# Minibinder swaps against hemoglobin-like protein HbO

The target is hemoglobin-like protein HbO from Photobacterium aphoticum.

Target sequence: MQPDFSDISSVIHRDIPAFAPGEQLLQEMGGEQGIATLVEGFYHAMDTLPEAQKIRLLYDEDLTDAKAKLAMFLQAWMAGQTPSSTHTPPEDWTHLTFGMAEKQAWLACMQKALDVQGLDSLFVRYLMVQFTLLAETCRNQP

Starting binder sequence: SEEEAEEEFDEIAEEALRLIKKKKRLAEEKGDEEEFKKAEEEYQILINRMFNNSDSYIDEFKELLSQ

This is the structural model for those sequences.
Amino acid sequence: MQPDFSDISSVIHRDIPAFAPGEQLLQEMGGEQGIATLVEGFYHAMDTLPEAQKIRLLYDEDLTDAKAKLAMFLQAWMAGQTPSSTHTPPEDWTHLTFGMAEKQAWLACMQKALDVQGLDSLFVRYLMVQFTLLAETCRNQP
Amino acid sequence: SEEEAEEEFDEIAEEALRLIKKKKRLAEEKGDEEEFKKAEEEYQILINRMFNNSDSYIDEFKELLSQ
């Protein structure tokens, strides 16, 4: 069944199975080790996928800090923890180009990294929906 | 099947978010407070259903998009 986009209410109220943040979701991901593996695969894909060449330029040559931040984000986010109150995004966010091509490349890197971990396919789809919604919320260009 | 409908949901949720953001922007431009409140409510329902958390995670995610 395909919802009608002119009726947003039918989409946002559709009852579908979903995972929930917490210990069980973290265990489905493989805990801290599973997340570390995912993060390594994500940035490896960013170095190797042709469509990711542009977004790679948004990162330092040394990815150590980026990997740590993504791992911490994923651990807290999947556990349903409260975000750090001391974390503040850069004031110059509006100067960062994150449009459709950048969004698609970021998501392609994440999809590739998830695909190689042998996770349940419904779980992978759940995660990709969450990442897609996060990335679309952040998109600031066509 | 239910599994096939679930596989299409992520594409439809992304489009719904895009449309909601557009509705909010247009309502603000017109000064249409009723339409803005409706679009804001739709936004909150979608976000609360699909995200585990608040605007704080959105802000934190933005920092992940560059280093």

All structures and binding effects here are inferred by computation, not observed in experiments.

## 1. Lys62→Arg

Binder Lys62, in helix 3, rests against target Trp93 and Cys138. Predicted binding shows a loss relative to the starting design, which stays the best design so far. The candidate cannot be placed reliably, so the cause is uncertain; arginine's broader tip may fit poorly here.

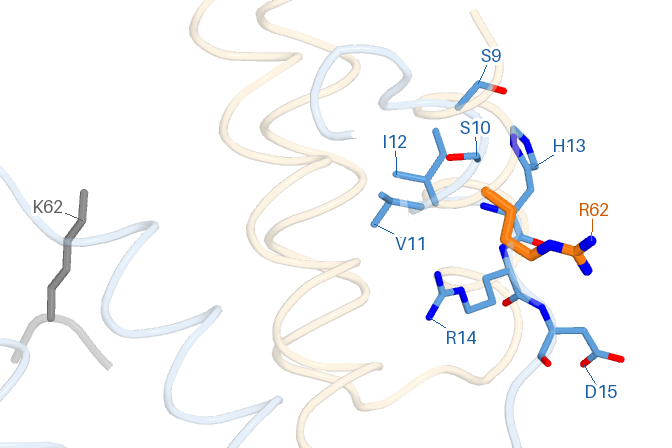
Lys62→Arg overlaid on the earlier pose, with the old side chain gray, the new one orange and target residues Ser9 through Asp15 blue. These views use one predicted model apiece and draw its polar contacts as dashes; the text counts only contacts that most of the models share.

## 2. Leu64→Val

Binder Leu64, late in helix 3, touches target Lys69, Leu70 and Phe73, and its backbone hydrogen-bonds to target Tyr59. The predicted affinity holds steady, and the swap is not kept. Valine misses Lys69, and the binder's tail lets go of target Leu58, but the remaining contacts apparently suffice.

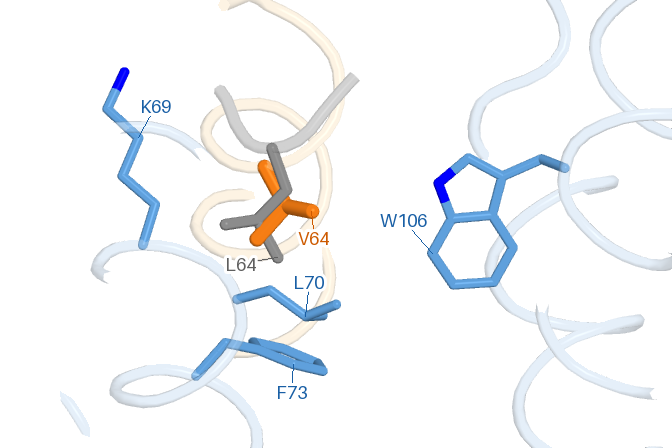
Leu64→Val with target Lys69, Leu70, Phe73 and Trp106.

## 3. Glu15→Asp

Binder Glu15, in helix 1, lies against target Phe5. With aspartate, binding stays about level, per the model, and Glu15 is retained. The shorter acid meets target Pro3 instead, probably trading one modest contact for another.

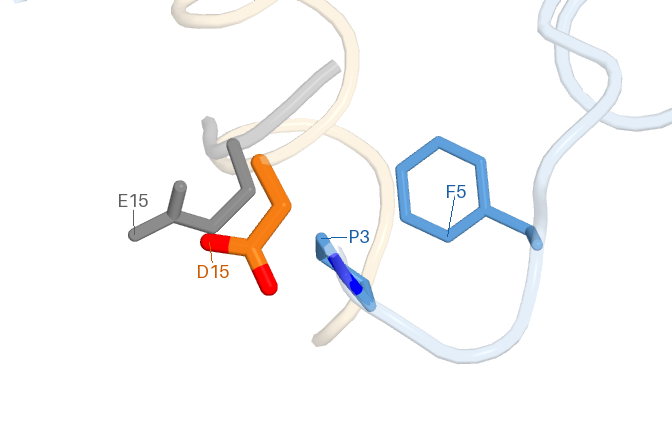
Glu15→Asp with target Pro3 and Phe5.

## 4. Gln67→Glu

The binder's last residue, Gln67, touches target Tyr59 and Ala66, hydrogen-bonds to target Lys69 and pairs its backbone with target Leu58. The swap greatly weakens predicted binding and is dropped. No dependable pose emerges. An acid might seem to suit Lys69, but extra charge beside the nonpolar neighbors may cost more than it earns.

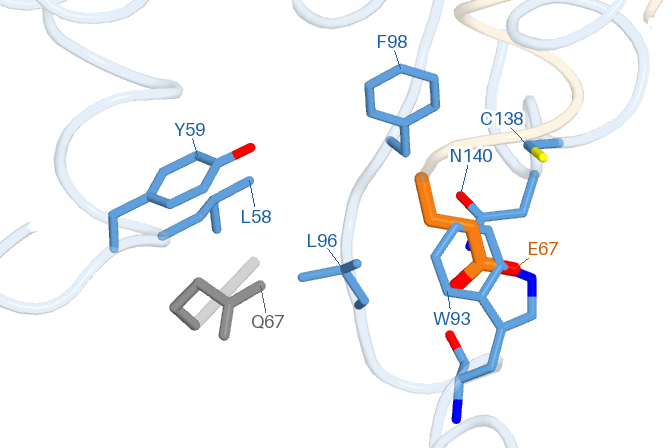
Gln67→Glu overlaid on the earlier pose, with target Leu58, Tyr59, Trp93 and Phe98.

## 5. Asp59→Lys

Binder Asp59, in helix 3, touches target Pro89. The modelled complex stays about as stable as before, and the swap is set aside. Lysine meets the same proline, suggesting that charge matters little at this position.

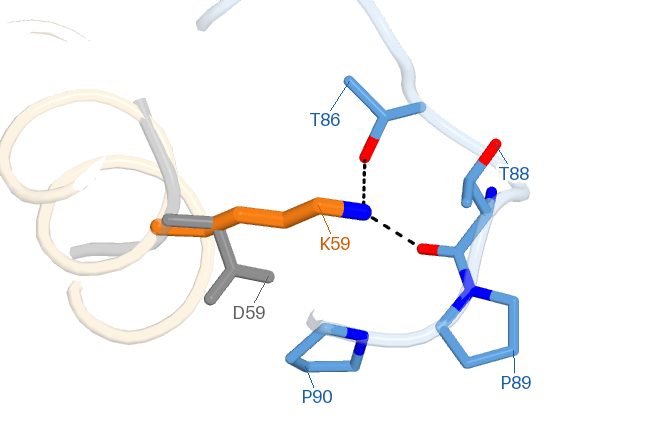
Asp59→Lys with target Thr88, Pro89 and Pro90.

## 6. Leu19→Ile/Lys62→Gln/Leu65→Phe

Binder Leu19, in helix 1, meets target Phe5, and Lys62 meets target Trp93 and Cys138. Binder Leu65 nestles among target Trp93, Phe98, Trp106 and Cys138. The result is a loss in predicted binding, and none of the swaps is kept. The pose is uncertain. Phenylalanine could overfill the aromatic pocket, but its effect cannot be separated from the others.

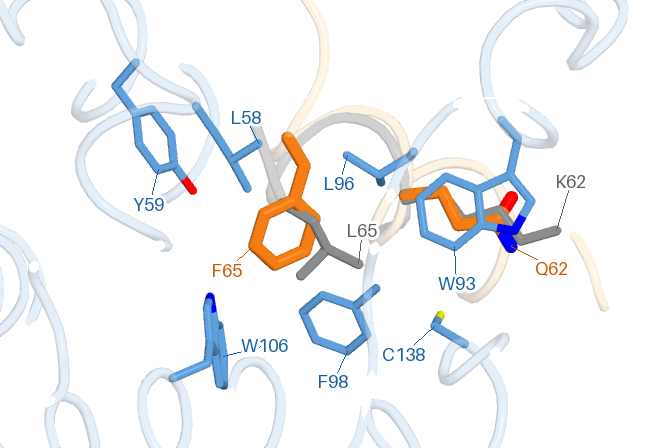
Leu65→Phe and Lys62→Gln with target Trp93, Phe98, Trp106 and Cys138.

## 7. Leu17→Phe/Tyr57→Trp

Binder Leu17, in helix 1, contacts target Leu133, Glu136 and Thr137. Binder Tyr57, in helix 3, touches target Phe73, Ala76, Trp77 and Pro83 and hydrogen-bonds to the backbone of target Ala76 and Gln81. The predicted affinity declines steeply, and the candidate is dropped. Its placement is unreliable, but both swaps add bulk at well-occupied sites, so either could cause crowding.

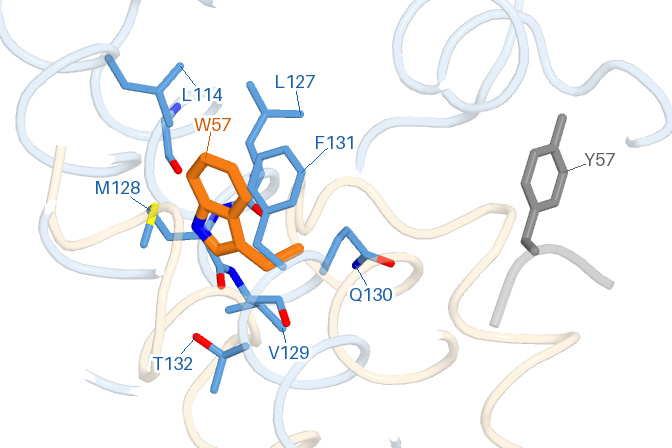
Tyr57→Trp overlaid on the earlier pose, with target Val124 and Leu127 through Thr132.

## 8. Glu60→Ala

Binder Glu60, in helix 3, lies against target Phe73 and His87. With alanine, binding holds steady in the model, and the swap is not adopted. Alanine keeps Phe73 and touches target Pro83 in place of His87, so the acid group seems dispensable.

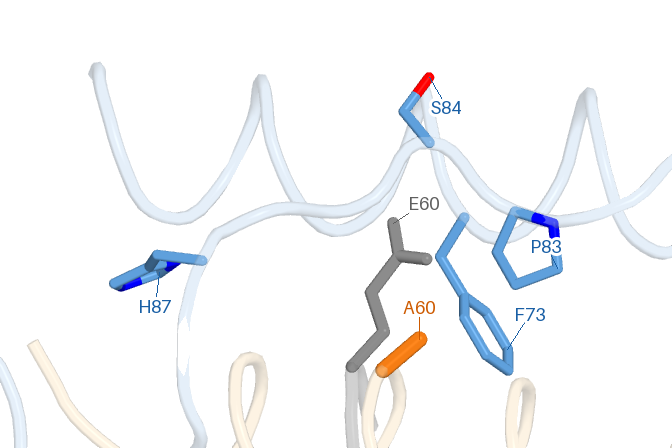
Glu60→Ala with target Phe73, Pro83, Ser84 and His87.

## 9. Glu15→Lys/Leu65→Ile

Binder Glu15 touches target Phe5, while Leu65 occupies the pocket of target Trp93, Phe98, Trp106 and Cys138. The pair weakens predicted binding and is discarded. No trustworthy pose is available. As in candidate 6, a loss accompanies replacing Leu65, hinting that leucine's shape matters, though the charge reversal could be responsible.

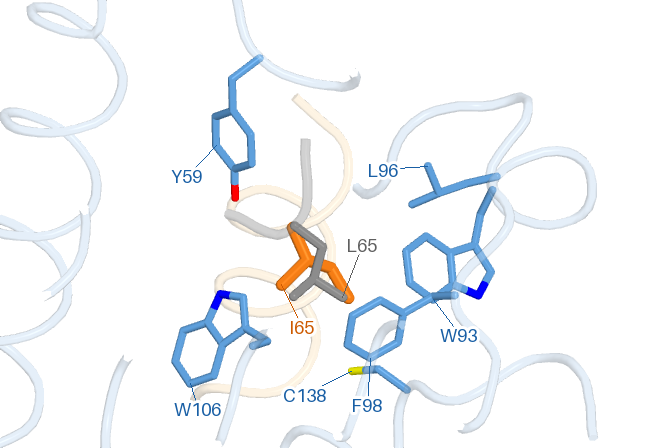
Leu65→Ile with target Trp93, Leu96, Phe98, Trp106 and Cys138.

## 10. Ile12→Tyr/Tyr57→Val

Binder Ile12, in helix 1, touches target Pro3 and Val11. Binder Tyr57 sits by target Phe73 and Trp77, bonding to the backbone of target Ala76 and Gln81. Owing to these swaps, the modelled complex strengthens, and this becomes the best design so far.

Binder Tyr12 additionally reaches target Phe5. Val57 gives up the hydrogen bonds but keeps target Phe73, Trp77 and Pro83 and adds Leu134, while binder Asn53 gains a hydrogen bond to target Thr82. Broader aromatic contact, a more compact fit at 57, or both could explain the gain.

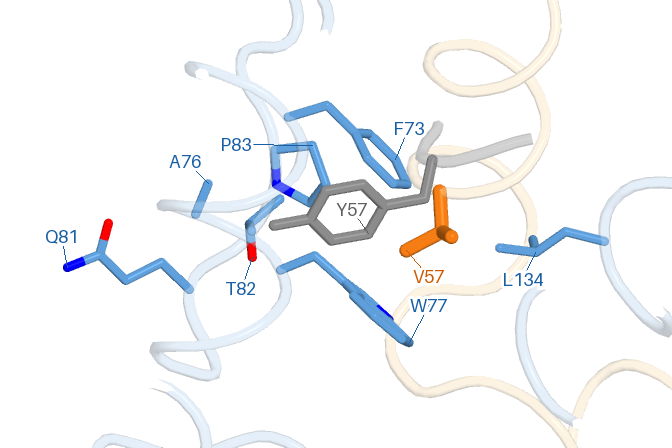
Tyr57→Val with target Phe73, Trp77, Pro83 and Leu134.

## 11. Ile47→Leu

In the updated design, binder Ile47 in helix 2 touches target Thr137. The result is a gain in predicted binding, and Leu47 joins Tyr12 and Val57 in the best design so far. Leucine touches the same threonine, so the contacts do not explain the gain. Its greater preference for helices may help.

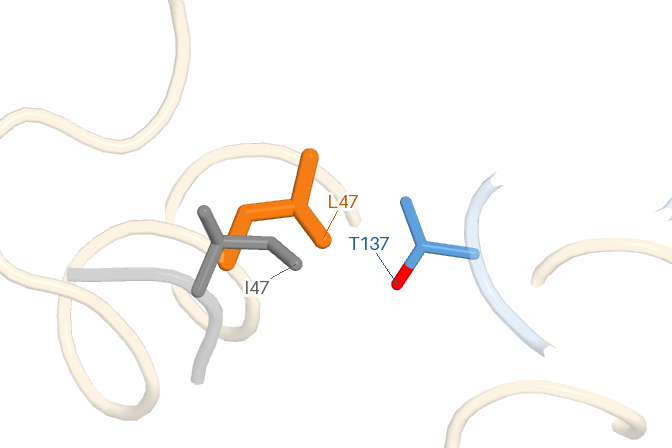
Ile47→Leu with target Thr137.

## 12. Met50→Tyr/Asn52→Phe/Asn53→Met

These residues lie in the binder's loop between helices 2 and 3. Met50 touches target Leu133, Asn52 grazes target Pro21, and Asn53 hydrogen-bonds to target Thr82. The predicted affinity falls sharply, and the candidate is dropped.

Binder Tyr50 extends to target Val129 and Gln130, Met53 meets target Leu133 and Leu134, and Phe52 lodges among target Pro21, Leu25, Trp77, Tyr126 and Gln130. Binder Phe51 shifts toward target Ala20 and Pro21. The added contact may come at the price of a strained loop.

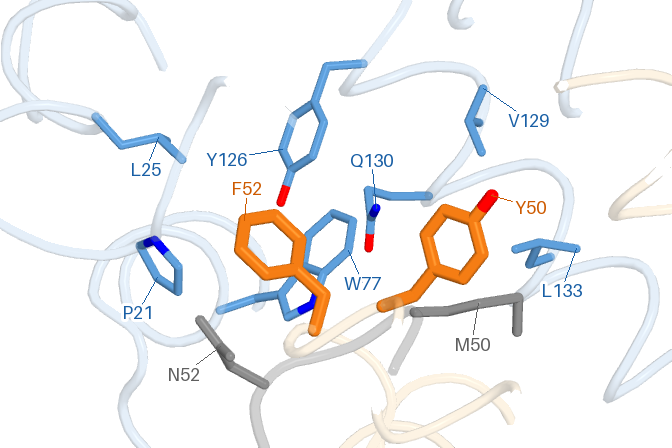
Asn52→Phe and Met50→Tyr, with the old binder overlaid on the new pose, near target Pro21, Trp77, Gln130 and Leu133.

## 13. Ala13→Leu/Asn52→Phe

Binder Ala13, in helix 1, touches target Leu133, and Asn52 just brushes target Pro21. With both swaps, binding drops far in the model, and neither is kept. Binder Leu13 finds no new partner. Phe52 meets target Trp77 and Leu134, binder Phe51 moves, and the bond from binder Asn53 to target Thr82 disappears. Crowding at either swapped site is plausible.

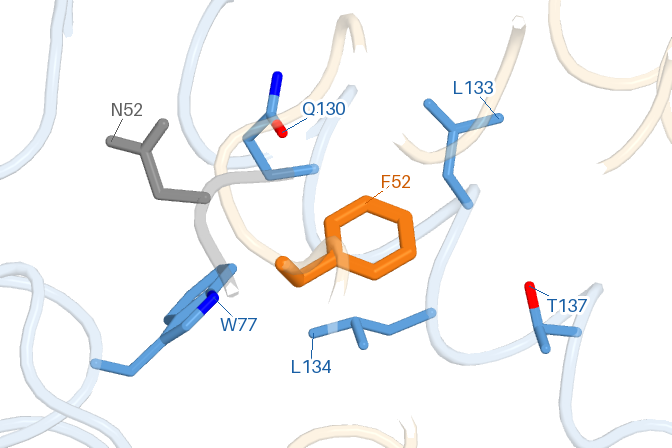
Asn52→Phe, with the old binder overlaid on the new pose, near target Trp77, Gln130 and Leu134.

## 14. Tyr43→Phe/Asn52→Phe/Asn53→Met

Binder Tyr43, in helix 2, has only slight contact with target Thr137, as Asn52 does with target Pro21. Binder Asn53 bonds to target Thr82. The combination severely weakens predicted binding and is set aside. Without a credible pose, the cause stays open, though Phe52 is shared with candidates 12 and 13.

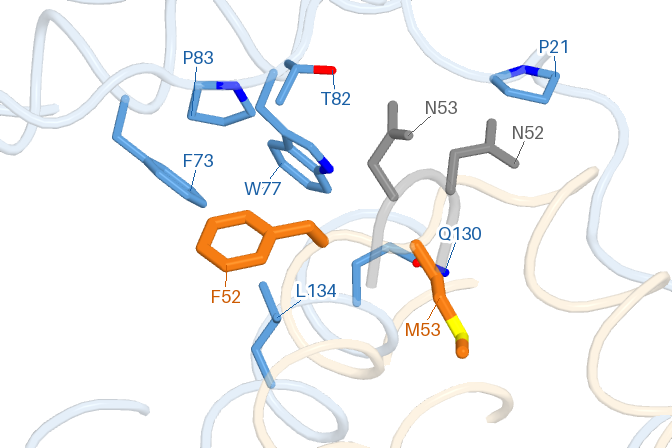
Asn52→Phe and Asn53→Met overlaid on the earlier pose, with target Pro21, Trp77, Thr82 and Leu134.

## 15. Ala5→Ser/Asn52→Phe/Asp55→Glu

Binder Ala5, in helix 1, skims target Arg14, and Asn52 skims target Pro21. Binder Asp55, in helix 3, has no lasting target contact. The modelled complex weakens greatly, and the swaps are dropped. Neither Ser5 nor Glu55 engages the target steadily, while Phe52 sits much as in candidate 12. This casts further suspicion on Phe52 without isolating it.

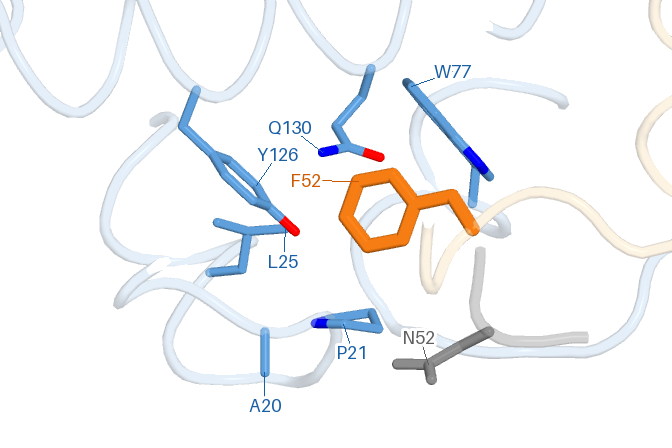
Asn52→Phe, with the old binder overlaid on the new pose, near target Pro21, Leu25, Trp77 and Tyr126.

## 16. Met50→Tyr/Asn52→Phe

Binder Met50 rests on target Leu133, and Asn52 lightly touches target Pro21. The result is a large loss in predicted binding, and the best design so far stands. Tyr50 adds target Ile16, and Phe52 meets target Trp77 and Gln130. Binder Glu63 loses a salt bridge to target Lys69, and binder Phe61 leaves target Ala135, suggesting that the bulkier loop unsettles helix 3.

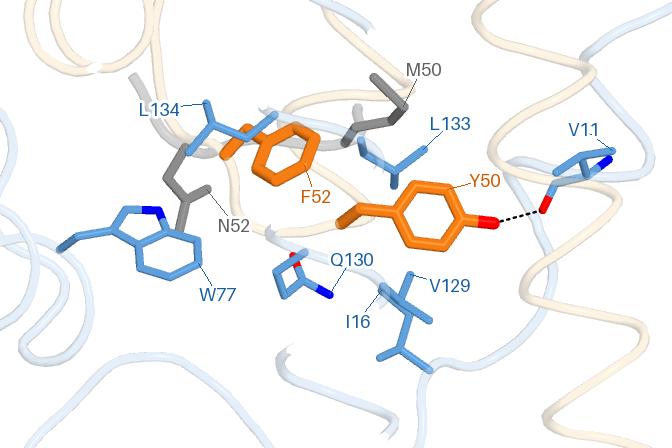
Met50→Tyr and Asn52→Phe with target Ile16, Trp77, Gln130 and Leu133.

## 17. Leu46→Phe/Asn53→Met/Lys62→Ala

Binder Leu46, in helix 2, touches target Ile12. Binder Asn53 bonds to target Thr82, and Lys62 now touches only target Cys138. The predicted affinity improves, and this becomes the best design so far.

Binder Phe46 meets target Leu133, Met53 lies along target Leu133, Leu134 and Thr137, and Ala62 touches target Trp93. Binder Phe51 leaves Leu133 and Leu134 for target Leu25 and Trp77. Nonpolar side chains plausibly cover this greasy surface better, but no single swap can be credited. Met53 also appeared in candidates 12 and 14, so its setting likely matters.

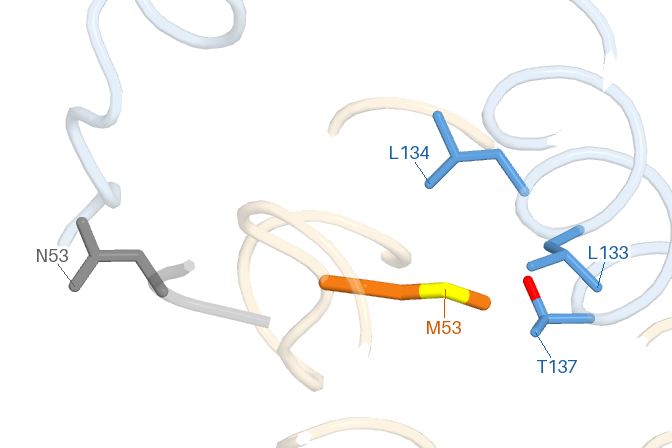
Asn53→Met, with the old binder overlaid on the new pose, near target Leu133, Leu134 and Thr137.

## 18. Asn48→Lys/Met50→Tyr/Phe51→Gly

Binder Asn48, in helix 2, has no stable target contact, and Met50 touches target Leu133. Binder Phe51 sits among target Gly22, Leu25, Trp77, Met78 and Gly80. With these swaps, binding plunges in the model, and none is kept.

Lys48 finds no steady partner, Tyr50 hydrogen-bonds to the backbone of target Val11, and Gly51 only grazes target Gln130. Removing the ring probably costs an anchor and loosens the loop, though Tyr50 may contribute.

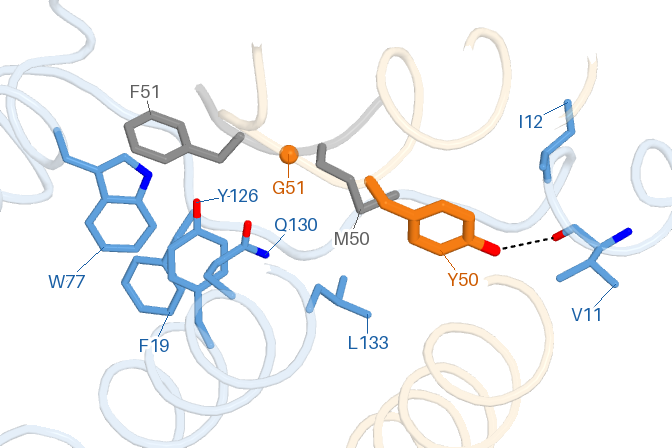
Phe51→Gly and Met50→Tyr with target Val11, Trp77, Gln130 and Leu133.

## The resulting design

Candidate 17 is the overall best, carrying Ile12→Tyr/Leu46→Phe/Ile47→Leu/Asn53→Met/Tyr57→Val/Lys62→Ala. It is predicted to bind far better than the starting design, with a confidently modelled interface.

Final binder sequence: SEEEAEEEFDEYAEEALRLIKKKKRLAEEKGDEEEFKKAEEEYQIFLNRMFNMSDSVIDEFAELLSQ

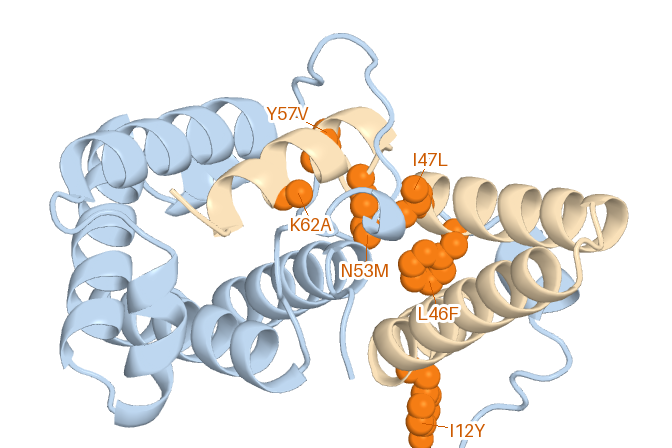
The whole final complex, with the target pale blue, the binder pale orange and side chains that differ from the start as orange spheres.

## What this target wants from a binder

The predictions favor well-fitted nonpolar side chains around target Leu133, Leu134 and Thr137, supplied by binder Ala13, Leu17, Phe46, Met50 and Met53. The best model also places binder Tyr12 against target Pro3 and Phe5, and binder Phe51 beside target Leu25 and Trp77, with leucine preferred over isoleucine at binder position 47.

In helix 3, compact Val57 and Ala62 accompany the gains, while Phe61 and Leu65 fill the region around target Trp106 and Cys138. Binder Glu14 and Lys21 form salt bridges to target Lys103 and Glu136, respectively, and neutral Gln67 holds the tail against target Leu58 and Lys69. Binder positions 59, 60 and 64 tolerate the single swaps tried there.

The predictions disfavor Arg62 and Glu67 individually. Phe52, Tyr50, Gly51, Phe17, Trp57 and replacements for Leu65 appear only in combinations that lose ground, so they warrant caution, with Phe52 the most persistent suspect. Extra bulk and extra contacts do not by themselves improve predicted binding to this target.